# Building a Nanobody Against Sporulation Protein YqfC

The target is sporulation protein YqfC from Laceyella.

Target sequence: MRKWASDFFDLPADVTQELPRVEMLGSSQCLVENIRDVERFEPQQLTLKLTQGRLSIRGQSLNIKTITPGMILIEGQIHSLSYEE

Starting nanobody: DVQLQESGGGSVQAGGSLTLSCTASGLDDGDDLMGWYRQAPGKERELIATIQGDDYTYYKDSVQGRFIITRDNTGDNTKSTVTLQMNRLKPEDTAVYYCNTILSGRNPATWGQGTRVTVSS

Structure prediction before any mutation:
């Protein structure tokens, strides 16, 4: 039981394809790694372009706390996340 | 409340350069991420560049390598001046340009009037 949990968290990202990583701190902050661009940025919705497809983040009072090439930290009231094409 | 004032827009021929300036006031200590947006006629406002502190920058692909965002941090902590140096301008850069804090969720700023940039071929 404890070994499978350690193995689960140790799995590396696919090195042939930079996969997006999404980390939530409750419903108030969201860190997304390996993004390509910000396609839409509105208080109720951010849309992030990924290597494949898009990630749509919906909520209220959404904003960007930090953005660098390939990483974005979003804060606000986060209601949903969805992968889209 | 944060107040924003853009300036430096104008008309220029393709290949030319312009420097936009943004004065933001009413900032607090934790509000250090600023950005430039633009809105062309009939299009949505888009984020094109950001700066956090002095060196943490992001550029949209369409302006990468041509536009440079910088910040003057020699003043009052409640005010900031952010500059957008635009080089090798193209007709598709024609838009009204706006600056804003990147609405961090603490004290969202209203939009300023913007500054119009026209690039003729």
């Amino acid at each position: 039981m404890r070994k499978w949990a350690s193995d689960f968290f140790d799995l590396p990202a696919d090195v042939t394809q930079e996969l997006p990583r999404v980390e939530m701190l409750g419903s108030s902050q969201c860190l997304v790694e390996n993004i390509r661009d910000v396609e839409r940025f509105e208080p109720q919705q951010l849309t992030l372009k990924l290597t494949q497809g898009r990630l749509s983040i919906r909520g209220q009072s959404l904003n960007i706390k930090t953005i660098t090439p390939g990483m974005i930290l979003i804060e606000g009231q986060i209601h949903s996340l969805s992968y889209e094409e | 409340d944060v107040q924003l004032q853009e300036s430096g827009g104008g008309s220029v021929q393709a290949g030319g350069s312009l420097t936009l300036s943004c004065t933001a006031s009413g900032l607090d200590d934790g509000d250090d991420l600023m950005g430039w947006y633009r809105q062309a006629p009939g299009k949505e406002r888009e984020l094109i560049a950001t700066i956090q502190g002095d060196d943490y920058t992001y550029y949209k692909d369409s302006v990468q390598g041509r536009f440079i965002i910088t910040r003057d941090n020699t003043g009052d902590n409640t005010k900031s001046t952010v500059t957008l140096q635009m080089n090798r301008l193209k007709p598709e850069d024609t838009a009204v340009y706006y600056c804003n804090t990147i609405l961090s969720g603490r004290n969202p700023a209203t939009w300023g009037q913007g500054t119009r940039v026209t690039v003729s071929s």

Every structure and every binding effect described here is computed, not measured.

## Step 1: positions 50, 103 and 105

What happens when threonine 50 to alanine, in CDR2, is combined with leucine 103 to phenylalanine and glycine 105 to proline, both in CDR3? (Residues are counted sequentially along each chain.)

Prediction: the variant is a poorer predicted binder, and the starting design remains the best design so far. In that design, Thr50 packs against target Ile67, Leu103 makes a backbone hydrogen bond to target Asn63, and Gly105 only grazes Asn63. The model finds no reliable pose for the variant, so the cause cannot be assigned to any one substitution.

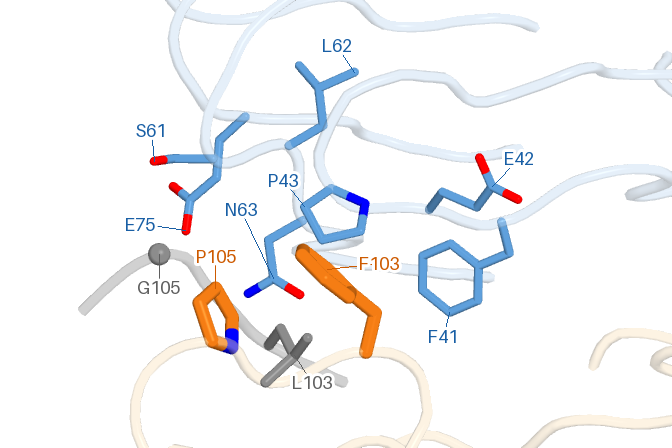
Leucine 103 to phenylalanine and glycine 105 to proline, old side chains gray and new ones orange, with target Phe41, Glu42, Pro43, Ser61, Leu62, Asn63 and Glu75 in blue. Here and below, any dashes link polar atoms that lie close in one sampled model; the discussion ignores those that don't recur across predictions.

## Step 2: positions 52, 57 and 103

How does the starting design respond to glutamine 52 to isoleucine and threonine 57 to leucine in CDR2, together with leucine 103 to isoleucine in CDR3?

Prediction: these substitutions impair binding, and the best design so far is unchanged. Gln52 had hydrogen-bonded to target Thr66 and to the backbone of target Lys65. Isoleucine's side chain cannot form hydrogen bonds, which may contribute to the loss. Thr57 had touched target Thr68 and Pro69 only lightly, and the variant's own pose is too uncertain to read.

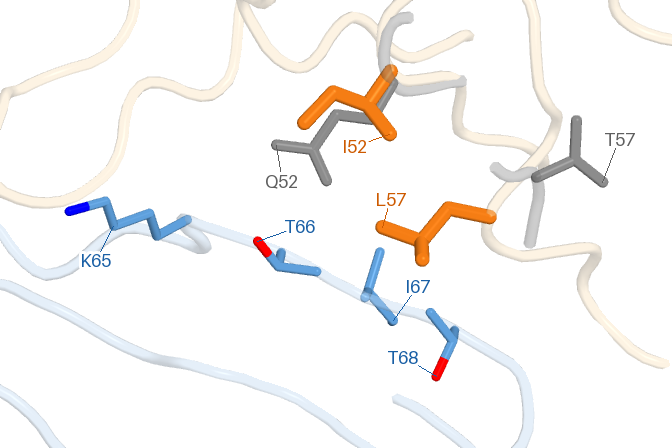
Threonine 57 to leucine and glutamine 52 to isoleucine, the variant laid onto the earlier design's pose, with target Lys65, Thr66, Ile67 and Thr68.

## Step 3: positions 58, 103 and 104

What follows from tyrosine 58 to tryptophan in CDR2, with leucine 103 to lysine and serine 104 to glycine in CDR3?

Prediction: the modelled interface improves, and all three substitutions carry forward into the best design so far. Tyr58 gives up hydrogen bonds to target Asp37 and the backbone of target Val38, while Trp58 packs on Val38 and Ile67. Lys103 now packs on target Asn63, where Leu103 had offered a backbone hydrogen bond. Gly104 keeps a faint touch on Asn63. Tryptophan's large aromatic surface probably suits the hydrophobic Val38 and Ile67, though the three effects are not separated.

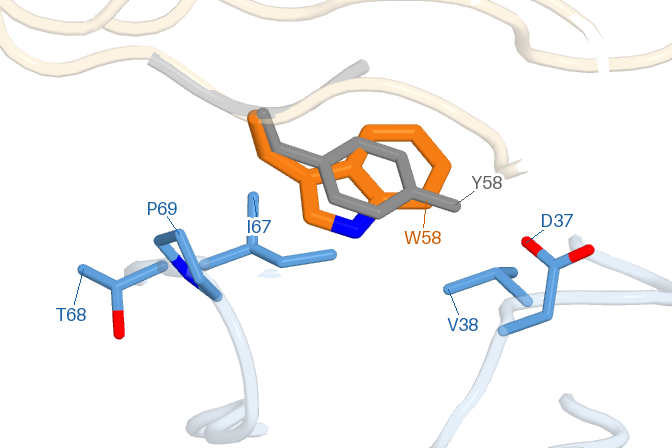
Tyrosine 58 to tryptophan, with target Asp37, Val38, Ile67, Thr68 and Pro69.

## Step 4: positions 50, 57 and 103

Can CDR2 take threonine 50 to asparagine and threonine 57 to lysine while CDR3 takes lysine 103 to aspartate?

Prediction: the variant is a far poorer predicted binder, so the design from step 3 stays in place. There, Thr50 packs on target Ile67, Thr57 brushes Ile67, Thr68 and Pro69, and Lys103 packs on target Asn63. No dependable pose emerges for the variant. Lysine to aspartate reverses a charge, but the contacts cannot show whether that matters most.

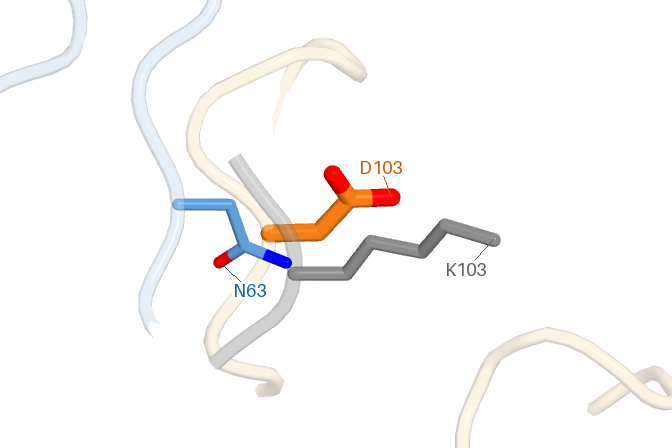
Lysine 103 to aspartate, with target Asn63.

## Step 5: positions 58 and 104

What if tryptophan 58 returns to tyrosine in CDR2, while glycine 104 becomes arginine in CDR3?

Prediction: binding is impaired by a large margin, and the best design so far still has Trp58 and Gly104. Trp58 had packed on target Val38 and Ile67; Gly104 had made only slight contact with target Asn63. Losing the larger aromatic side chain may hurt, but the bulky, charged arginine arrives at the same time, and the variant has no trustworthy pose.

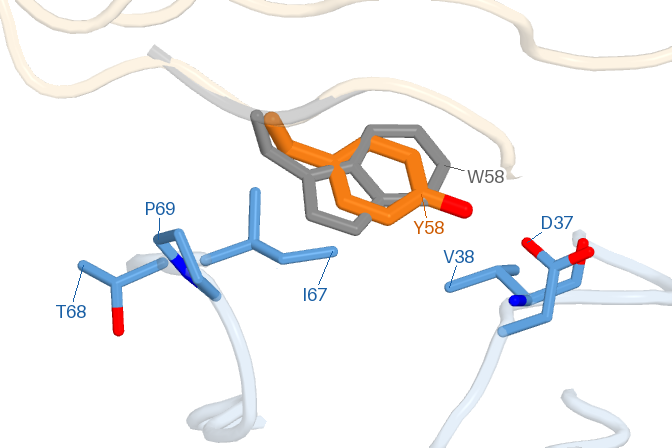
Tryptophan 58 to tyrosine, the variant laid onto the earlier design's pose, with target Asp37, Val38, Ile67, Thr68 and Pro69.

## Step 6: positions 56 and 102

What do tyrosine 56 to threonine in CDR2 and isoleucine 102 to glycine in CDR3 do together?

Prediction: the variant is a far better predicted binder, and becomes the best design so far. Thr56 still packs on target Thr68, as Tyr56 did. Ile102 loses its packing on target Phe41 and Ile64, but Gly102 forms a backbone-to-backbone hydrogen bond with Ile64. Nearby, Leu33 shifts its packing from Ile64 to target Thr66, while Gln52 packs on Thr66 and hydrogen-bonds to the backbone of target Ile67. Glycine's lack of a side chain may favor the backbone contact.

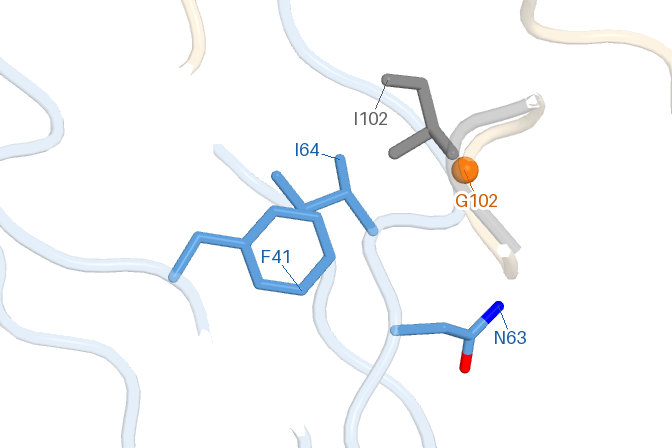
Isoleucine 102 to glycine, with target Phe41, Asn63 and Ile64.

## Step 7: positions 50, 52 and 106

Does the design tolerate threonine 50 to glutamine and glutamine 52 to arginine in CDR2, plus arginine 106 to lysine in CDR3?

Prediction: the modelled interface deteriorates sharply, and the design from step 6 is kept. Before the change, Thr50 packs on target Ile67, and Gln52 packs on target Thr66 and bonds to Ile67's backbone. Arg106 packs on target Ser61 and Asn63, with hydrogen bonds to Asn63 and Ser61's backbone. The variant's pose is unresolved, so these contacts do not reveal which change costs most.

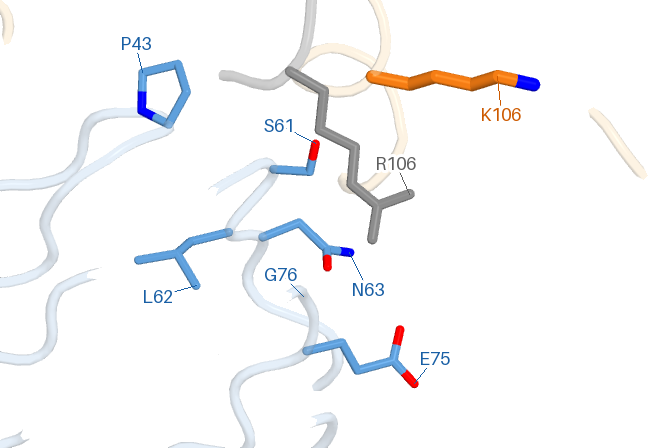
Arginine 106 to lysine, the variant laid onto the earlier design's pose, with target Pro43, Ser61, Leu62, Asn63, Glu75 and Gly76.

## Step 8: positions 52 and 57

What is the effect of glutamine 52 to leucine and threonine 57 to tyrosine, both in CDR2?

Prediction: the variant is a poorer predicted binder, leaving the best design so far as it was. Leu52 still packs on target Thr66 but loses the hydrogen bond to Ile67's backbone, as expected for a nonpolar side chain. Tyr57 adds only light touches on target Ile67 and Thr68 to the one on Pro69. Leu33 moves from Thr66 to Ile64 and Ile67, and Arg106 loses its hydrogen bond to target Asn63.

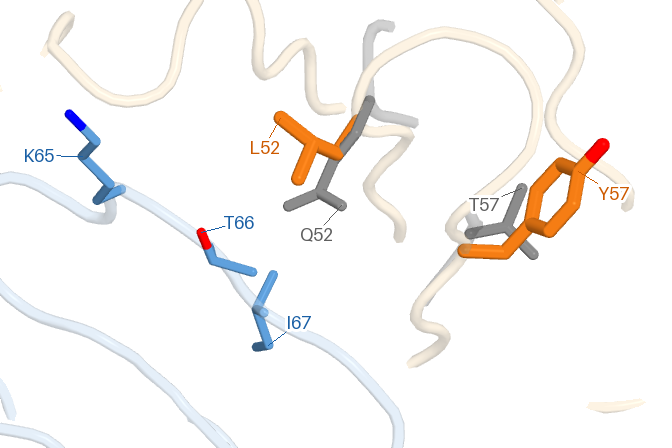
Glutamine 52 to leucine and threonine 57 to tyrosine, with target Lys65, Thr66 and Ile67.

## Step 9: positions 52 and 106

How does the design fare with glutamine 52 to tyrosine in CDR2 and arginine 106 to lysine in CDR3?

Prediction: binding is impaired, and neither substitution is kept. Tyr52 packs on target Thr66 without Gln52's hydrogen bond to the backbone of Ile67. Lys106 merely skims target Pro43 and Ser61, whereas Arg106 had packed on and bonded to Ser61 and Asn63. Lysine retains the positive charge, so charge alone probably does not account for arginine's contacts.

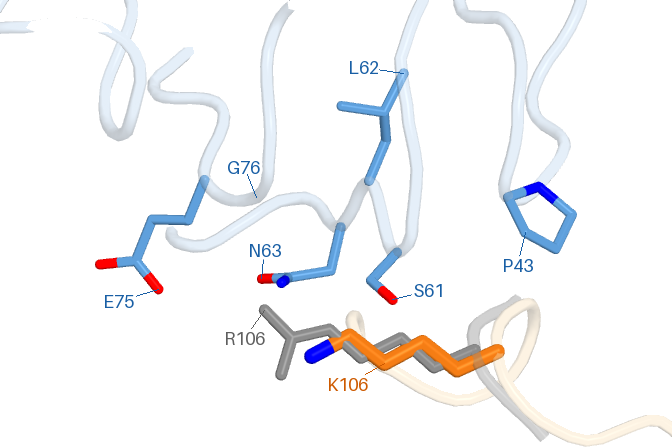
Arginine 106 to lysine, with target Pro43, Ser61, Leu62, Asn63, Glu75 and Gly76.

## Step 10: positions 58, 102 and 105

What comes of tryptophan 58 to phenylalanine in CDR2, alongside glycine 102 to serine and glycine 105 to histidine in CDR3?

Prediction: the variant is a much poorer predicted binder, and the design from step 6 remains the reference. Phe58 keeps packing on target Val38 and Ile67 but loses Thr68, perhaps because it is smaller. Ser102 hydrogen-bonds to target Asn63 and Ile64's backbone, and His105 packs on target Phe41, Glu42 and Pro43. Leu33 loses Thr66 and Lys103 loses Asn63. These mixed contacts do not explain so large a drop.

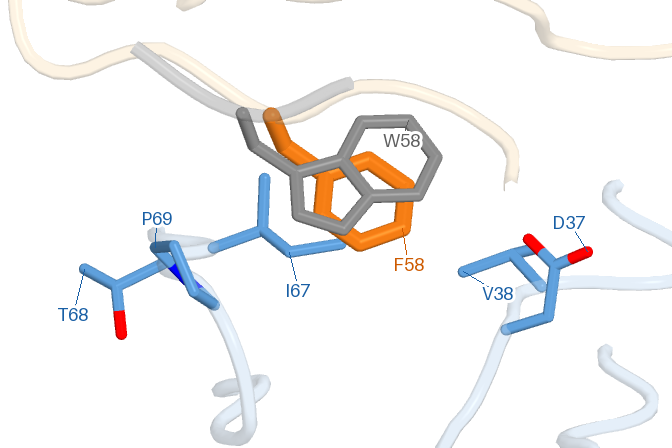
Tryptophan 58 to phenylalanine, with target Asp37, Val38, Ile67, Thr68 and Pro69.

## Step 11: positions 33, 102 and 103

Can leucine 33 to isoleucine in CDR1 work with glycine 102 to asparagine and lysine 103 to arginine in CDR3?

Prediction: the modelled interface deteriorates, and the best design so far does not change. Ile33 packs on target Ile64 instead of Thr66. Asn102 reaches Ile64's backbone through its side chain, replacing Gly102's backbone-to-backbone bond. Arg103 has only a weak touch on target Asn63, and Arg106 loses its contacts with Ser61. The lost polar contacts may outweigh the relief of Glu44 no longer sitting near the like-charged target Glu42.

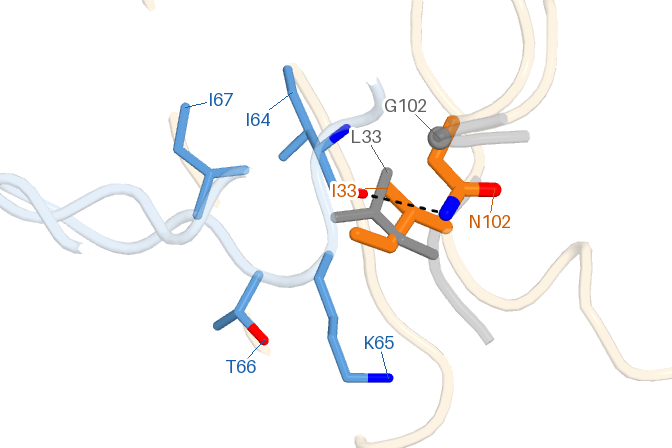
Glycine 102 to asparagine and leucine 33 to isoleucine, with target Ile64, Lys65, Thr66 and Ile67.

## Step 12: positions 102 and 103

What do glycine 102 to proline and lysine 103 to glutamate, neighbors in CDR3, do to the design?

Prediction: these substitutions impair binding and are not carried forward. Pro102 packs on target Phe41 but lacks Gly102's backbone bond to Ile64. Glu103 only lightly meets target Asn63, where Lys103 had packed. Leu33 swaps Thr66 for Ile64, while Gln52 and Arg106 lose hydrogen bonds to the backbones of Ile67 and Ser61. The added packing apparently does not repay those polar losses.

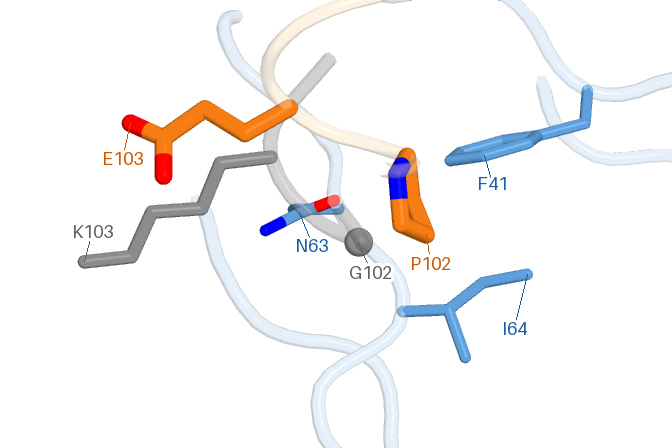
Glycine 102 to proline and lysine 103 to glutamate, with target Phe41, Asn63 and Ile64.

## Step 13: positions 33, 105 and 106

What results from leucine 33 to valine in CDR1, with glycine 105 to methionine and arginine 106 to phenylalanine in CDR3?

Prediction: binding improves by a large margin, and all three substitutions enter the best design so far. Met105 packs on target Phe41 and Ile64; Gly105 had only brushed Pro43. Phe106 gives up Arg106's hydrogen bonds but packs on target Phe41, Leu46, Leu62, Asn63 and Ile64. Val33 makes only light contacts. Arg45 now packs on Phe41, Leu47 packs on Val38, and Lys103 gains a backbone hydrogen bond to Asn63. Nonpolar side chains meeting a largely hydrophobic patch likely help, though the shares of each are unknown.

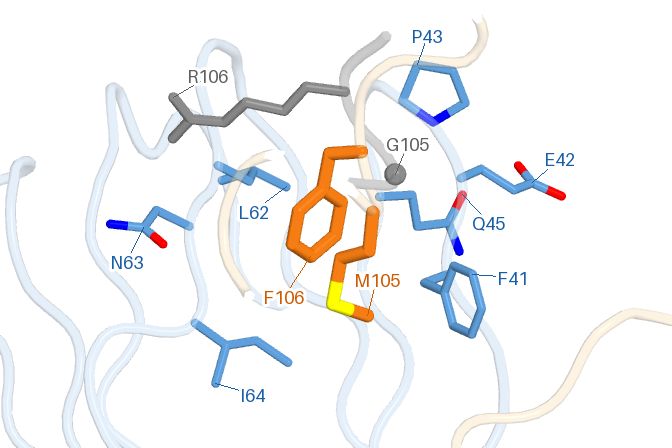
Arginine 106 to phenylalanine and glycine 105 to methionine, the old binder laid onto the new pose, with target Phe41, Glu42, Pro43, Gln45, Leu62, Asn63 and Ile64.

## Step 14: positions 58 and 106

How does the new design take tryptophan 58 to asparagine in CDR2 and phenylalanine 106 to tyrosine in CDR3?

Prediction: the variant is a far poorer predicted binder, and the design from step 13 stands. Trp58 had packed on target Ile67 and Thr68, and Phe106 across Phe41, Leu46, Leu62, Asn63 and Ile64. Small, polar asparagine is probably a weak substitute for tryptophan beside Ile67. With no secure pose, tyrosine's share remains unknown.

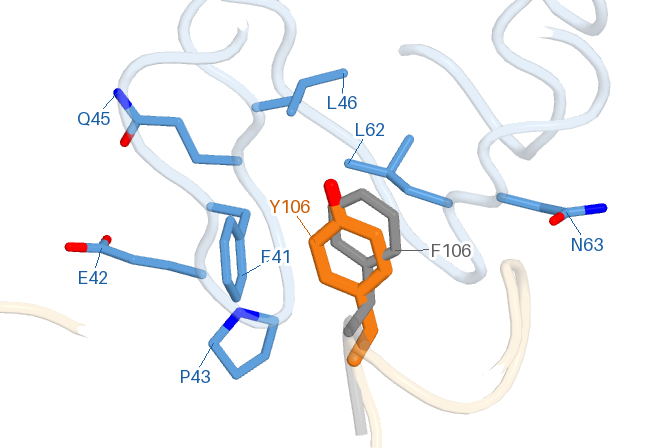
Phenylalanine 106 to tyrosine, the variant laid onto the earlier design's pose, with target Phe41, Glu42, Pro43, Gln45, Leu46, Leu62 and Asn63.

## Step 15: positions 55, 102 and 105

What if aspartate 55 becomes glycine in CDR2, while glycine 102 becomes proline and methionine 105 becomes alanine in CDR3?

Prediction: the modelled interface deteriorates greatly, so Asp55, Gly102 and Met105 are retained. Position 55 has no lasting target contact either way. Pro102 packs on target Phe41 and Ile64 but loses the backbone bond to Ile64. Ala105, with its shorter side chain, barely reaches Phe41. Tyr37 and Arg45 also stop packing on Phe41, and Glu44 loses its salt bridge with target Arg40.

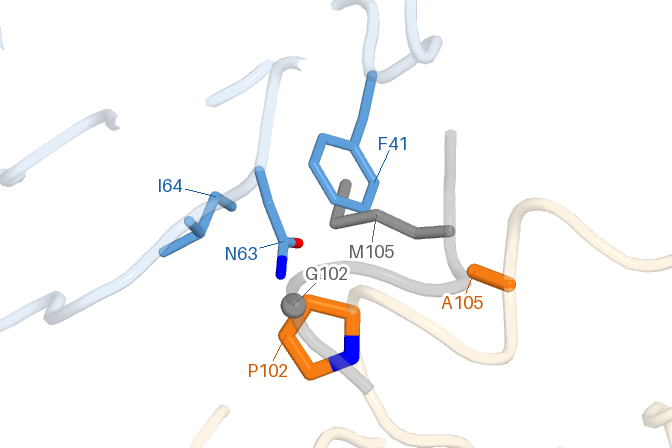
Glycine 102 to proline and methionine 105 to alanine, with target Phe41, Asn63 and Ile64.

## Step 16: positions 50, 102 and 106

Is there room for threonine 50 to valine in CDR2, with glycine 102 to arginine and phenylalanine 106 to tryptophan in CDR3?

Prediction: binding is severely impaired, and the best design so far is unaltered. Thr50 had packed on target Ile67, Gly102 had bonded backbone to backbone with Ile64, and Phe106 had covered Phe41, Leu46, Leu62, Asn63 and Ile64. The model cannot place the variant reliably. Arginine's large, charged side chain may disturb position 102, but the substitutions are not tested apart.

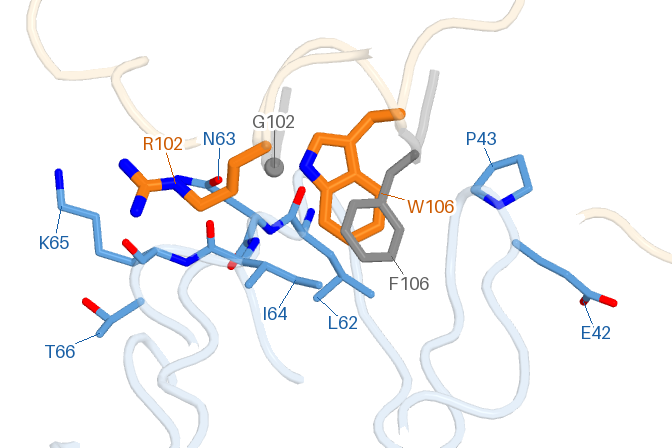
Phenylalanine 106 to tryptophan and glycine 102 to arginine, the variant laid onto the earlier design's pose, with target Glu42, Pro43, Leu62, Asn63, Ile64, Lys65 and Thr66.

## Step 17: positions 30, 105 and 106

What happens with glycine 30 to serine in CDR1, plus methionine 105 to threonine and phenylalanine 106 to isoleucine in CDR3?

Prediction: the variant is a far poorer predicted binder, and the design from step 13 holds its place. Ser30 loses Gly30's backbone hydrogen bond to target Asn63. Thr105 keeps Phe41 and gains Pro43 but loses Ile64. Ile106 packs only on Ser61 and Asn63, a narrower footprint than Phe106 had. Lys103's backbone bond to Asn63 also disappears. The loss of aromatic surface at 106 may contribute.

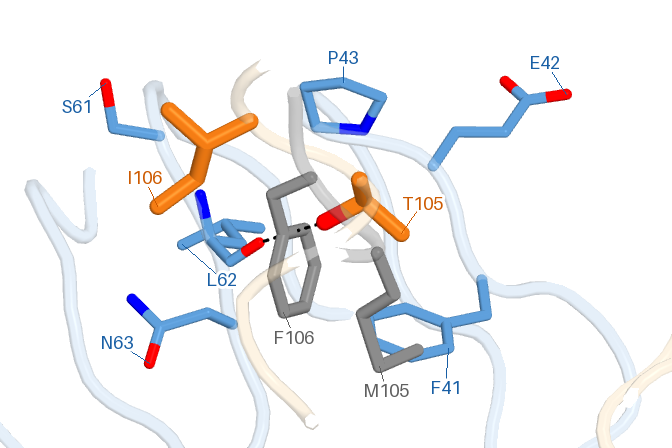
Phenylalanine 106 to isoleucine and methionine 105 to threonine, the old binder laid onto the new pose, with target Phe41, Glu42, Pro43, Ser61, Leu62 and Asn63.

## Step 18: positions 32, 106 and 108

Does aspartate 32 to glutamate in CDR1 combine well with phenylalanine 106 to leucine and proline 108 to arginine in CDR3?

Prediction: binding is impaired by a wide margin, and none of the three is kept. Glu32 gains a salt bridge with target Lys65, where Asp32 had no steady contact. Leu106, however, packs only on Phe41 and Leu62, and Arg108 lightly touches Glu42 and Pro43 where Pro108 had packed on Pro43. The new charge pair apparently cannot offset the reduced packing.

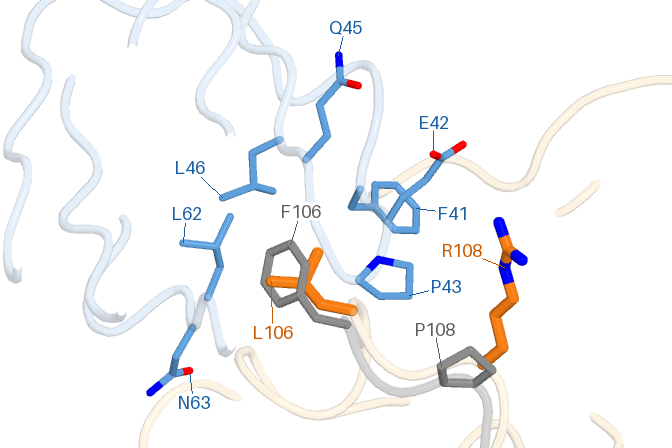
Phenylalanine 106 to leucine and proline 108 to arginine, with target Phe41, Glu42, Pro43, Gln45, Leu46, Leu62 and Asn63.

## Step 19: positions 30, 52 and 102

What do glycine 30 to serine in CDR1, glutamine 52 to asparagine in CDR2 and glycine 102 to aspartate in CDR3 produce?

Prediction: the variant is a poorer predicted binder, and the best design so far remains that of step 13. Asn52 keeps the hydrogen bond to Ile67's backbone and adds packing on target Thr66. Asp102 bonds to and packs on Asn63, and also packs on Ile64, but the backbone bond to Ile64 is gone. So is Gly30's backbone bond to Asn63, and Thr56 no longer packs on Thr68. The lost backbone bonds may outweigh the gains.

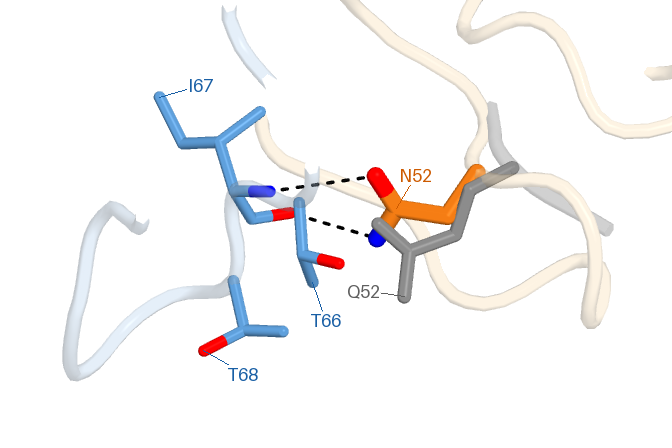
Glutamine 52 to asparagine, with target Thr66, Ile67 and Thr68.

## The best design overall

The design from step 13 is the best overall, and is predicted to bind far better than the starting nanobody. It carries Val33, Thr56, Trp58, Gly102, Lys103, Gly104, Met105 and Phe106.

Best design: DVQLQESGGGSVQAGGSLTLSCTASGLDDGDDVMGWYRQAPGKERELIATIQGDDTTWYKDSVQGRFIITRDNTGDNTKSTVTLQMNRLKPEDTAVYYCNTGKGMFNPATWGQGTRVTVSS

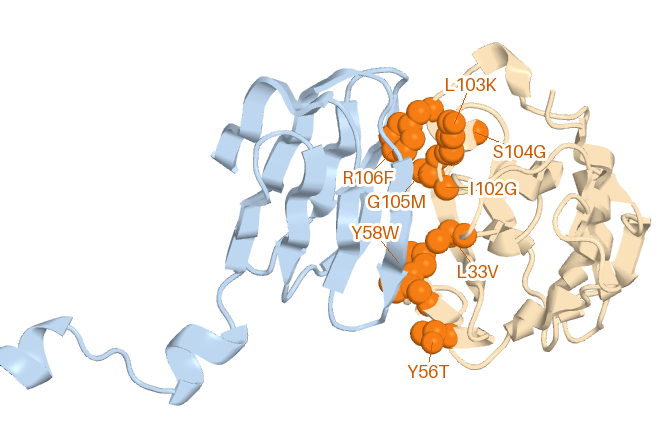
The whole complex, target pale blue and binder pale orange, with side chains that differ from the start shown as orange spheres.

## What this target wants from a binder

The predictions favor a nonpolar CDR3 tip against target Phe41, Leu46, Leu62 and Ile64. Phenylalanine at 106 and methionine at 105 serve that patch. Every replacement of Phe106 tried (tyrosine, tryptophan, isoleucine, leucine) comes with a large predicted loss, though always alongside other changes. Alanine and threonine at 105 fare no better, with the same caveat.

At 102, the predictions favor glycine and its backbone bond to Ile64. Serine, asparagine, proline, arginine and aspartate all appear in poorer variants, even when they add contacts. Gly30's backbone bond to Asn63 also looks worth keeping, since both variants with serine there lose it.

In CDR2, tryptophan at 58 is favored beside Ile67 and Thr68; tyrosine, phenylalanine and asparagine all accompany large losses. Threonine at 50 and glutamine at 52 are best left alone on present evidence, although no substitution at either was tested by itself. Lysine at 103 is preferred over aspartate, glutamate and arginine, again only in combinations. Lys60, never varied, pairs its charge with target Asp37 and seems sensible to preserve.

What to avoid, as the predictions have it, is trading nonpolar CDR3 packing or backbone bonds for new polar or charged contacts. A gained contact does not guarantee a better predicted binder.